Engineer: The target is plasmid stabilization protein from Enterobacterales: MVASAVVFIYSDTAKMTMQTIAYFLRSHQIEPRPVLEKILDEFEEKTRVFSAGSPICAELLALGCAKYRECNTADGYRVLYSINDKEKVIYVHAVLSQRQNIANLLFNRILEWQR

The starting antibody Fv, numbered sequentially along each chain (H: heavy, L: light, target residues unprefixed), is: VH: QVQLVQSGAEVKKPGASVKVSCKASGYIFTSSYINWMRQAPGQGLEWMGWINADTGETTYADKFQGRVTFTLDTSISTAYMELSRLRSDDTAVYYCARQKTYSKSRDLDKWGQGTLVTVSS VL: DVVMTQSPLSLPVTLGQPASISCRSSQSLYLRPGFYALHWYLQKPGQSPQLLIYLANQTRWGVPDRFSGSGSGTDFTLKISRVEAEDVGVYYCMQAIQTPFTFGQGTKLEIK

Modelled complex:
Amino acid sequence: MVASAVVFIYSDTAKMTMQTIAYFLRSHQIEPRPVLEKILDEFEEKTRVFSAGSPICAELLALGCAKYRECNTADGYRVLYSINDKEKVIYVHAVLSQRQNIANLLFNRILEWQR
Amino acid sequence: QVQLVQSGAEVKKPGASVKVSCKASGYIFTSSYINWMRQAPGQGLEWMGWINADTGETTYADKFQGRVTFTLDTSISTAYMELSRLRSDDTAVYYCARQKTYSKSRDLDKWGQGTLVTVSS
Amino acid sequence: DVVMTQSPLSLPVTLGQPASISCRSSQSLYLRPGFYALHWYLQKPGQSPQLLIYLANQTRWGVPDRFSGSGSGTDFTLKISRVEAEDVGVYYCMQAIQTPFTFGQGTKLEIK
């Protein structure tokens, strides 16, 4: 398999959304570290092969923004990311459950501070 | 869950060999290098080399060239480190750690629990 | 080989106070614009090392926000804004620009 080496950068918003998932998992007596490691490993594996192959985030596209892509993991999480192909950098903007409303979160946080 | 589980502690005599296993689970084993480090009692960390879990290609630190061999059994997602002609100053905790092949940063993001190897007469 | 030098080697700190650890390399760790192949690990007592900071200034997810990394070229710093009891252990910097990967000597952080 031909793979391009990339750098993965997790924004402060992405880390905060992972902390929210961790809080939820701990409140249900589930250790969050193994769950989050699996989410991120799956995301990174998928995007290193098909970095531009994941769909554009439908909620943000409905608001007129095609910059962000989403990767859906097998365990029901969404990873919102963008690609700088020149620099070979993948920016992770949020990690959310599939039930969370991406538009409300990203309009107020990512679009305002992450462009 | 992503884990690297190493074999148990070993006691060896000088001149013997030791083979430490590192079993990976919870991720795609062939998407990693397995790095080997050691730490003598009360001392710092020392990199011994790596093996590409996909290709089997190895790099050994010069200090260990000729005494260390890294091997794989990909059918059980396991890496091995064998150190020969043991000396008392080889007494250390030996660690395996993964490095994702697709990450240009080359950070070691998951470590095994360590294997104490004691070399004594 | 790239030589990594940490200072201080012993760092007693009062709970709640800041701490700073320096790491210097014998050659540039430049990987690409904005990124240096310098990583920080913490080895808590009786545990294996764990990754805290990668690429000099990128905190790993799950690492408390009181940890930060900075630096460029050959000079790098790890900072803890308010030391907590769980921060006790030995901190290592590691360069990954070329093999063999090399570690600093370690900085033992203790609560005084």
């Amino acid at each position: 398999m031909v793979a391009s080496a990339v750098v993965f950068i997790y924004s402060d918003t992405a880390k905060m959304t992972m902390q929210t998932i961790a809080y939820f998992l701990r409140s249900h007596q589930i250790e969050p570290r193994p769950v989050l490691e699996k989410i991120l490993d799956e995301f990174e594996e998928k995007t290193r092969v098909f970095s531009a192959g994941s769909p554009i985030c439908a909620e943000l596209l409905a608001l007129g923004c095609a910059k962000y892509r989403e990767c859906n993991t097998a365990d029901g999480y969404r990873v919102l990311y963008s690609i700088n192909d020149k620099e070979k950098v993948i920016y992770v903007h949020a990690v959310l459950s599939q039930r969370q409303n991406i538009a409300n979160l990203l309009f107020n946080r990512i679009l305002e501070w992450q462009r | 869950q992503v884990q690297l589980v190493q074999s148990g502690a070993e006691v060896k005599k000088p001149g013997a060999s030791v083979k430490v296993s590192c079993k990976a689970s919870g991720y795609i084993f062939t998407s990693s290098y397995i790095n080997w480090m050691r730490q003598a009692p009360g001392q710092g960390l020392e990199w011994m080399g790596w093996i590409n879990a996909d290709t089997g290609e190895t790099t050994y630190a010069d200090k260990f060239q000729g005494r260390v061999t890294f091997t794989l059994d990909t059918s059980i997602s396991t890496a091995y480190m064998e150190l020969s002609r043991l000396r008392s100053d080889d007494t250390a905790v030996y660690y395996c750690a993964r490095q994702k092949t697709y990450s240009k940063s080359r950070d070691l993001d998951k470590w095994g629990q360590g294997t104490l190897v004691t070399v004594s007469s | 080989d790239v030589v990594m030098t940490q200072s201080p080697l012993s760092l007693p700190v009062t709970l709640g106070q800041p701490a700073s650890i320096s790491c210097r390399s014998s050659q540039s760790l430049y990987l690409r614009p904005g990124f240096y192949a310098l990583h920080w690990y913490l080895q808590k007592p009786g545990q294996s090392p764990q990754l805290l900071i990668y690429l000099a200034n990128q905190t790993r997810w799950g690492v408390p926000d009181r940890f930060s990394g900075s630096g460029s070229g050959t000079d790098f710093t790890l900072k803890i804004s308010r030391v907590e009891a769980e921060d006790v252990g030995v901190y290592y910097c590691m360069q990954a620009i070329q093999t063999p990967f090399t570690f600093g000597q370690g900085t033992k952080l203790e609560i005084k």

All structures and outcomes here are computed predictions, untested by experiment.

How does H:Y102->N + L:L55->F fare?

Analyst: It ranks worse, so the start remains the parent sequence. In CDR-H3, H:Y102 pairs with the backbone of V6 and lies against F8, E44, E45 and R48. Asparagine keeps the pairing but stops packing on the glutamates, while H:N102's companion mutation in CDR-L2 puts L:F55 against V7. Losing the heavy-chain ring may be the cost, though neither mutation is isolated.

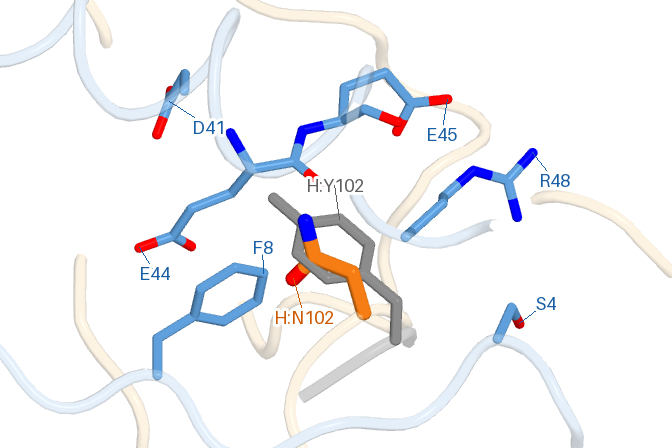
H:Y102->N, with the old side chain gray, the new one orange, and target residues including F8, E44, E45 and R48 blue. In every panel, a dashed line is a polar contact in that particular model; the description keeps to bonds found in a majority of the models.

Engineer: What about L:Y54->F + L:T59->A?

Analyst: Computed binding goes down, and both are dropped. Framework residue L:Y54 hydrogen-bonds to the backbone of F8, and the backbone of L:T59 in CDR-L2 bonds to K15. Phenylalanine lacks the hydroxyl that presumably reaches F8, but the variant's placement on the target is too uncertain to show what is lost.

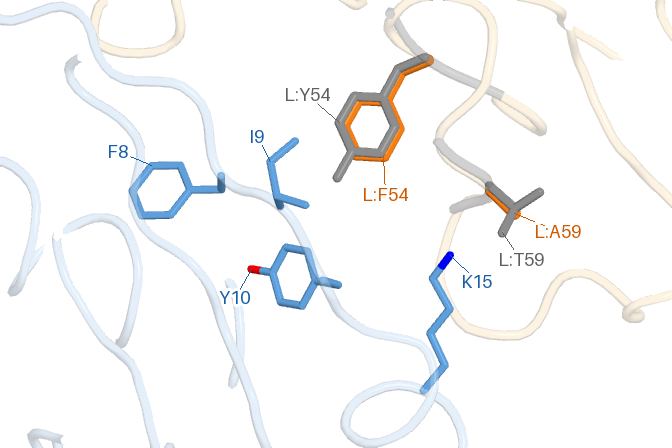
L:Y54->F + L:T59->A beside target F8, I9, Y10 and K15.

Engineer: And H:K104->L + L:R32->Q + L:F35->L?

Analyst: This variant ranks better and becomes the parent sequence. H:L104 in CDR-H3 keeps the backbone pairing with V6 and extends its packing from A5 to V6 and V7, a nonpolar stretch suited to leucine. In CDR-L1, L:Q32 still bonds to the backbone of E87 but releases K88, and L:L35 rests on V7 without the former I9 contact. Removing positive charge near K88 might help, but the credit cannot be divided.

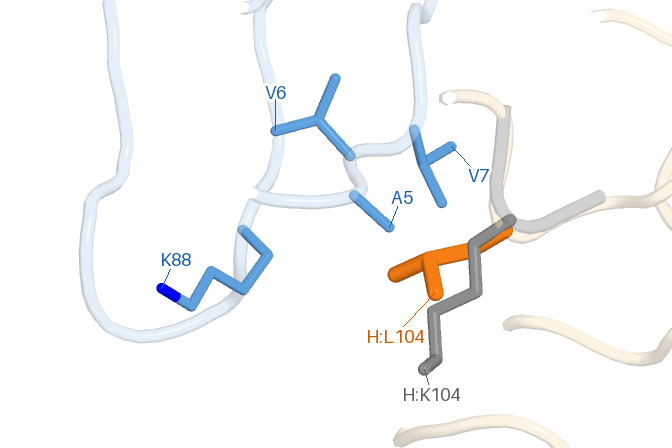
H:K104->L with target A5, V6, V7 and K88.

Engineer: What does H:S103->M + L:W61->L do?

Analyst: Predicted affinity is lower, so the parent sequence stays. L:W61 in CDR-L2 spreads across K15, M18, R33 and L36. Leucine settles on L36, E37 and L40, with a backbone bond to R33, but leaves K15 and M18. The hydrogen bonds from L:T59 to K15 and H:Y102 to E44 also go. These losses seem to outweigh the new packing of H:M103 against F8 and E44.

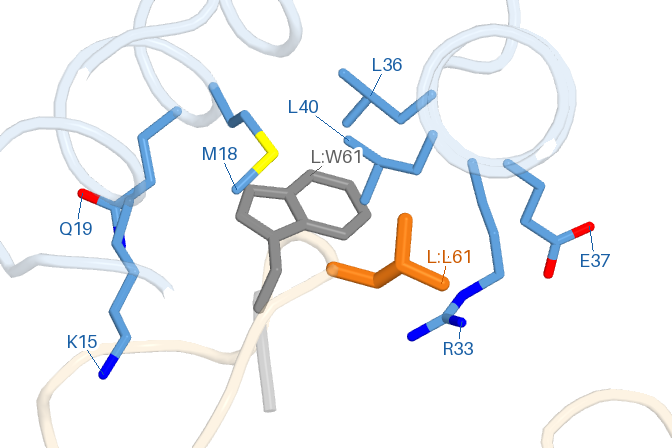
L:W61->L among target K15, M18, R33, L36, E37 and L40.

Engineer: How about H:S103->N + L:T99->L?

Analyst: It ranks about the same and is not kept. H:S103 only grazes V6, and asparagine merely brushes V6, F8 and E44. Neither L:T99 nor its replacement in CDR-L3 has a lasting contact, which fits the flat result.

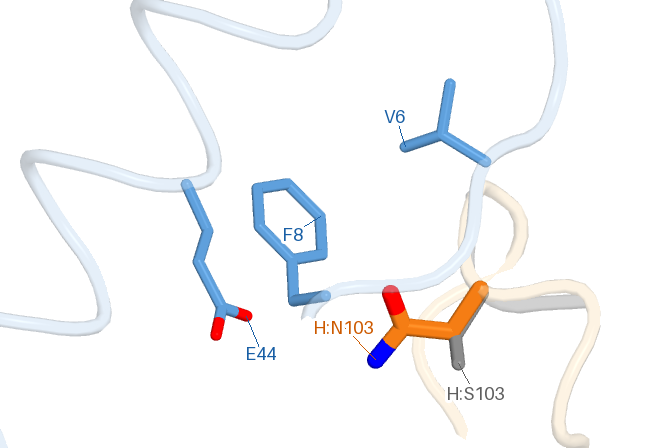
H:S103->N near target V6, F8 and E44.

Engineer: What happens with H:K100->Y + L:L35->M?

Analyst: Computed binding goes down sharply, and the parent sequence stands. H:K100 in CDR-H3 forms salt bridges with D41 and E44, whereas neutral tyrosine leans on R48. L:M35 trades packing on V7 for glancing contact with I9 and V89. The antibody also shifts: L:W61 gains E37, but H:Q1 loses P34, H:S31 its bond to E45, and H:Y102 its packing on F8. The missing charge is a plausible cause, though both mutations may contribute.

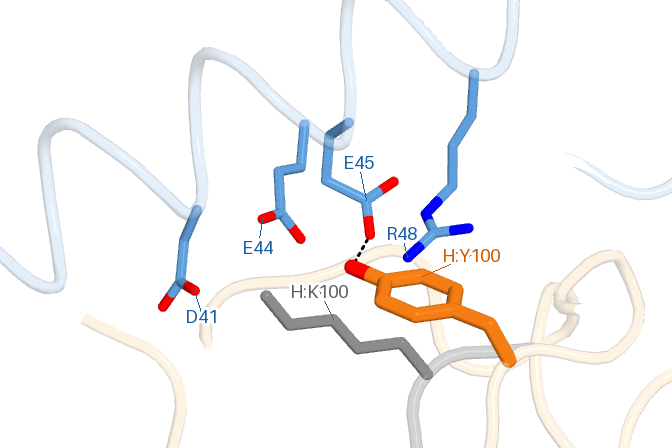
H:K100->Y with target D41, E44, E45 and R48.

Engineer: And H:Y27->F + H:D107->E?

Analyst: Predicted affinity is higher, and both mutations carry forward. In CDR-H1, H:F27 skims D41 just as tyrosine does, and neither H:D107 nor H:E107 in CDR-H3 steadily touches the target. The contacts do not explain this gain.

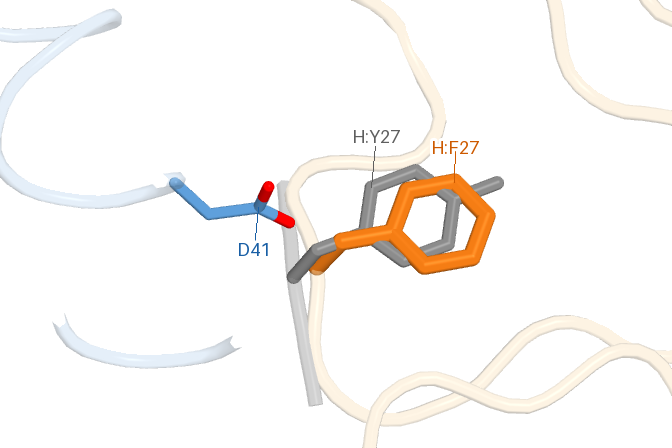
H:Y27->F next to target D41.

Engineer: Where does H:R98->F + L:L55->M land?

Analyst: It ranks far worse and is set aside. H:R98, at the base of CDR-H3, makes a salt bridge with D41, while phenylalanine finds no stable contact. L:M55 stays at the fringe of V7, like the leucine. Elsewhere, H:V2 loses E37 and L:L35 loses V7, although L:Q32 gains packing on E87. The pattern again suggests that this acidic helix needs positive partners.

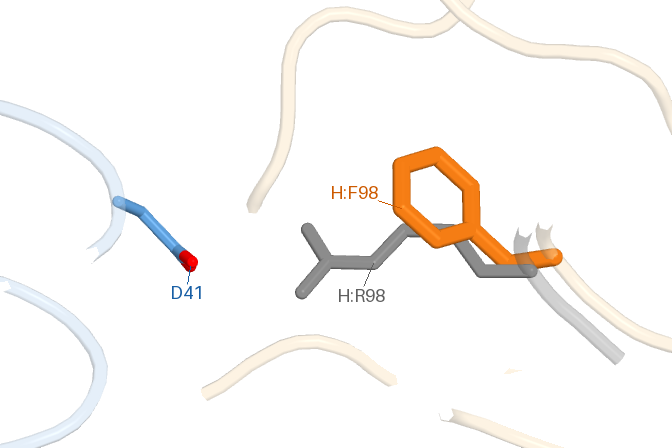
H:R98->F beside target D41.

Engineer: What about H:T101->V + H:L104->M?

Analyst: Computed binding is essentially unchanged, so the parent sequence stays. H:M104 preserves leucine's backbone pairing and packing along A5 to V7, and also reaches K88. H:V101 brushes R48, where threonine has no steady contact. H:D109 ends up near the similarly charged D41, which could offset any small gain.

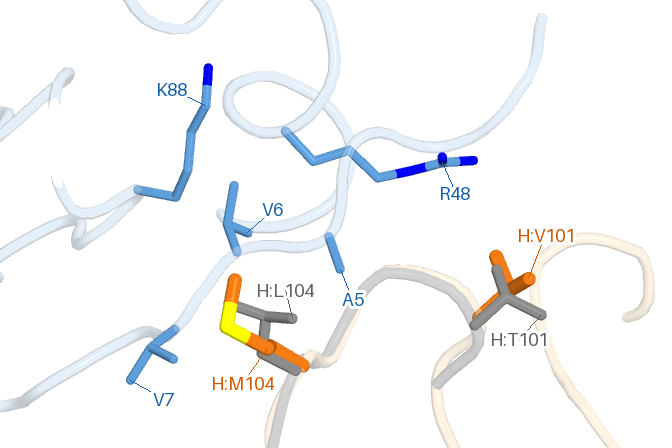
H:T101->V + H:L104->M with target A5, V6, V7, R48 and K88.

Engineer: How does H:F27->Y + H:I28->M + L:T59->M compare?

Analyst: It is less likely to bind, by the model, and is dropped. The mutated positions keep their contacts: H:Y27 skims D41, H:M28 lies on E45, and the backbone of L:M59 bonds to K15. H:D109 again approaches D41, but it does so in the previous variant without a net loss, so the cause is unclear.

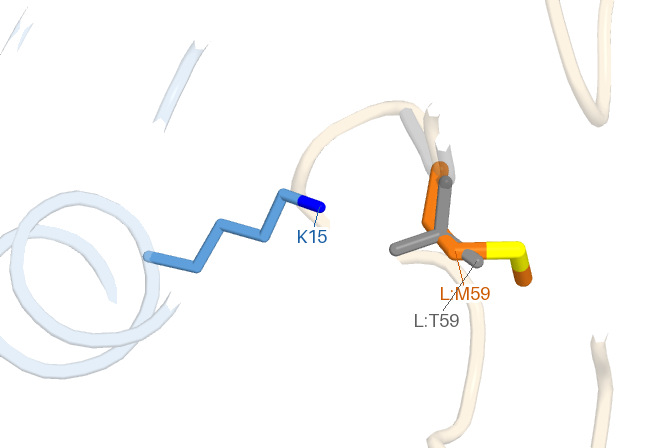
L:T59->M next to target K15.

Engineer: And H:Y102->F + H:L104->K?

Analyst: Computed binding goes up, making this the parent sequence. H:F102 gives up the hydrogen bond to E44 but adds E45 to its packing on F8, E44 and R48. H:K104 covers A5 to V7 as leucine does, presumably through its long hydrocarbon stem, and both positions still pair with the V6 backbone. The ring may sit better, or the restored charge may help. The gain comes despite H:D109 lying close to D41.

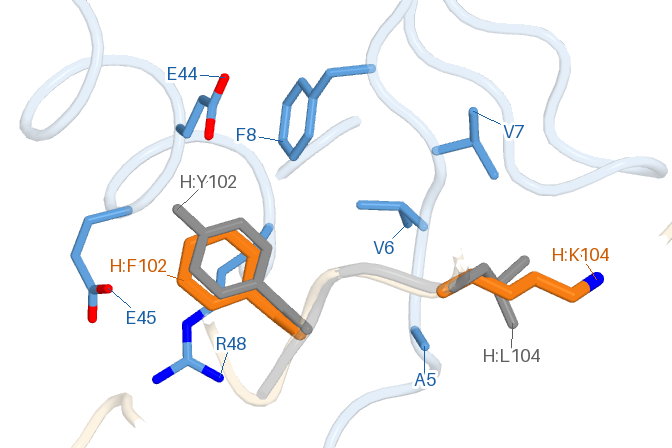
H:Y102->F + H:L104->K with target A5 to F8, E44, E45 and R48.

Engineer: What does H:T101->S + H:F102->Y + H:R106->K give?

Analyst: Predicted affinity is about level, and the parent sequence is retained. H:Y102 regains the E44 hydrogen bond and loses packing on E45. H:S101 drops a faint touch on R48, and H:K106, like the arginine, has no lasting contact. Either ring therefore seems acceptable, unless the other mutations mask a difference.

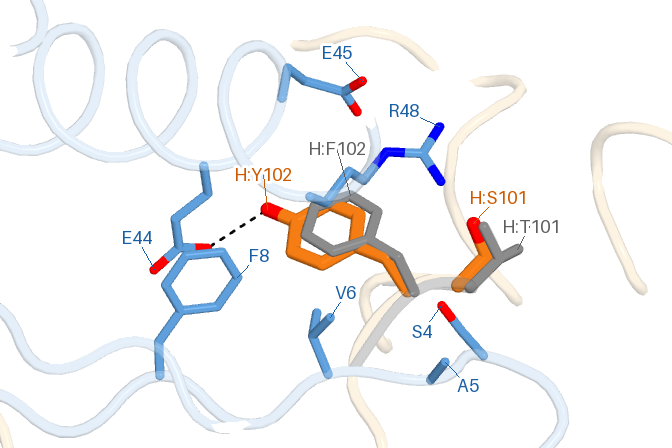
H:T101->S + H:F102->Y near target V6, F8, E44, E45 and R48.

Engineer: How about H:F102->Y + L:L31->F + L:Q32->R?

Analyst: By the model, it is much less likely to bind, so nothing carries forward. H:Y102 makes the same trade as before. L:R32 bonds to the backbones of E87 and K88, and L:F31 moves onto V7, while H:K104 and L:L35 lose their packing there. Since tyrosine is tolerated in the previous variant, suspicion falls on CDR-L1, where the new ring may displace its neighbours.

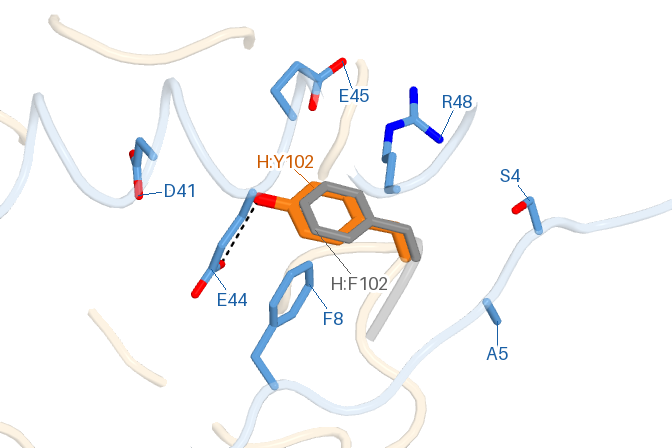
H:F102->Y with target F8, D41, E44, E45 and R48.

Engineer: And H:F102->D + L:Q32->N?

Analyst: Predicted affinity is far lower, and the parent sequence stands. H:D102 keeps the V6 pairing and forms a salt bridge with R48, but no longer packs against F8, E44 or E45. A small acid beside those glutamates is probably a poor substitute for a ring. The shorter L:N32 still bonds to the E87 backbone, though L:L35 loses V7, so the light chain may share the blame.

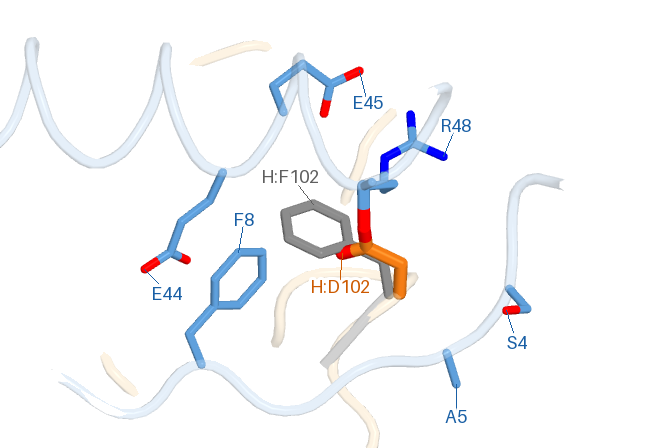
H:F102->D among target F8, E44, E45 and R48.

Engineer: What comes of H:S31->Y + H:F102->Y + L:T59->Q?

Analyst: The variant ranks worse and is not kept. H:S31 in CDR-H1 hydrogen-bonds to E45 and R48; tyrosine lies against both but bonds only to R48. L:Q59 retains the backbone bond to K15 but loses the additional bond threonine makes to it in this parent sequence. H:Y102 matches phenylalanine's contacts here, so the lost hydrogen bonds are the likelier explanation.

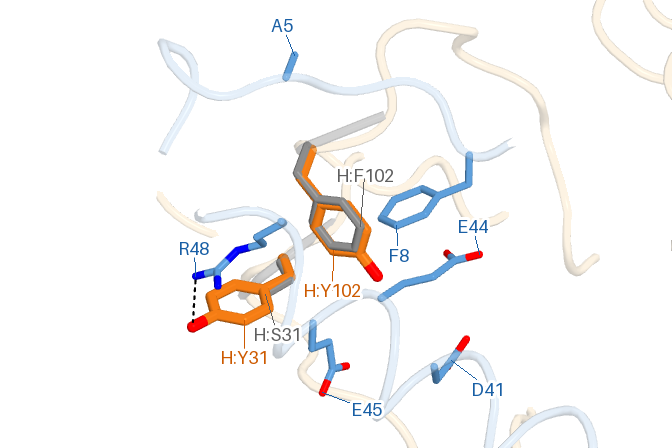
H:S31->Y + H:F102->Y beside target F8, D41, E44, E45 and R48.

Engineer: How does H:K104->W + L:W61->F fare?

Analyst: Computed binding goes down, leaving the parent sequence in place. H:W104 still covers A5 to V7 and bonds to the K88 backbone, but loses the pairing with V6. L:F61 holds M18 and L36 without tryptophan's reach to R33, E37 and L40. Although L:L55 gains V7, L:L35 loses it, L:Q32 releases E87, and H:F102 comes off E45. Either mutation could account for the decline.

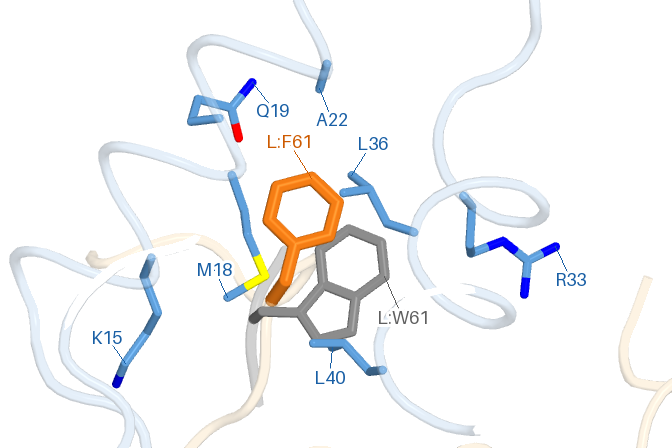
L:W61->F with target K15, M18, R33, L36 and L40.

Engineer: Which design ranks best overall?

Analyst: The current parent sequence, which ranks far better than the start and has a confidently predicted interface. With H:K104 restored, its net mutations are H:Y27->F + H:Y102->F + H:D107->E + L:R32->Q + L:F35->L.

Its sequence is: VH: QVQLVQSGAEVKKPGASVKVSCKASGFIFTSSYINWMRQAPGQGLEWMGWINADTGETTYADKFQGRVTFTLDTSISTAYMELSRLRSDDTAVYYCARQKTFSKSRELDKWGQGTLVTVSS VL: DVVMTQSPLSLPVTLGQPASISCRSSQSLYLQPGLYALHWYLQKPGQSPQLLIYLANQTRWGVPDRFSGSGSGTDFTLKISRVEAEDVGVYYCMQAIQTPFTFGQGTKLEIK

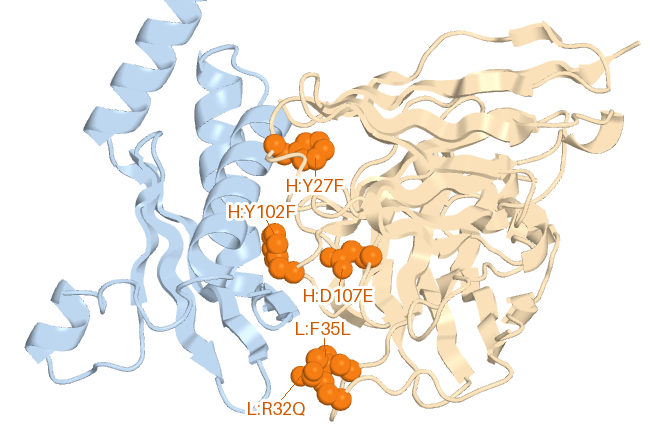
The whole final complex, with the target pale blue, the binder pale orange, and side chains that differ from the start as orange spheres.

Engineer: What does this target want from a binder?

Analyst: The mutations come in groups, so each preference is an inference. The predictions favor positive side chains along the acidic helix: H:R98 and H:K100 at D41 and E44, alongside the unvaried H:K110 at E37. They favor an aromatic ring at H:102 spanning F8 and the helix from E44 to R48, and backbone pairing with V6 from H:102 and H:104. Lysine, leucine and methionine all fit H:104.

On the light chain, they favor the broad ring of L:W61 across M18 and the R33 to L40 helix, and tyrosine at L:54 for the F8 backbone. L:Q32 by E87 and L:L35 on V7 suit CDR-L1. Small hydroxyl side chains appear to suit H:31 and L:59.

The changes to avoid, by the model, are replacing H:R98 or H:K100 with neutral rings, putting a small polar or acidic residue at H:102, shrinking L:W61, and crowding V7 with new aromatic side chains.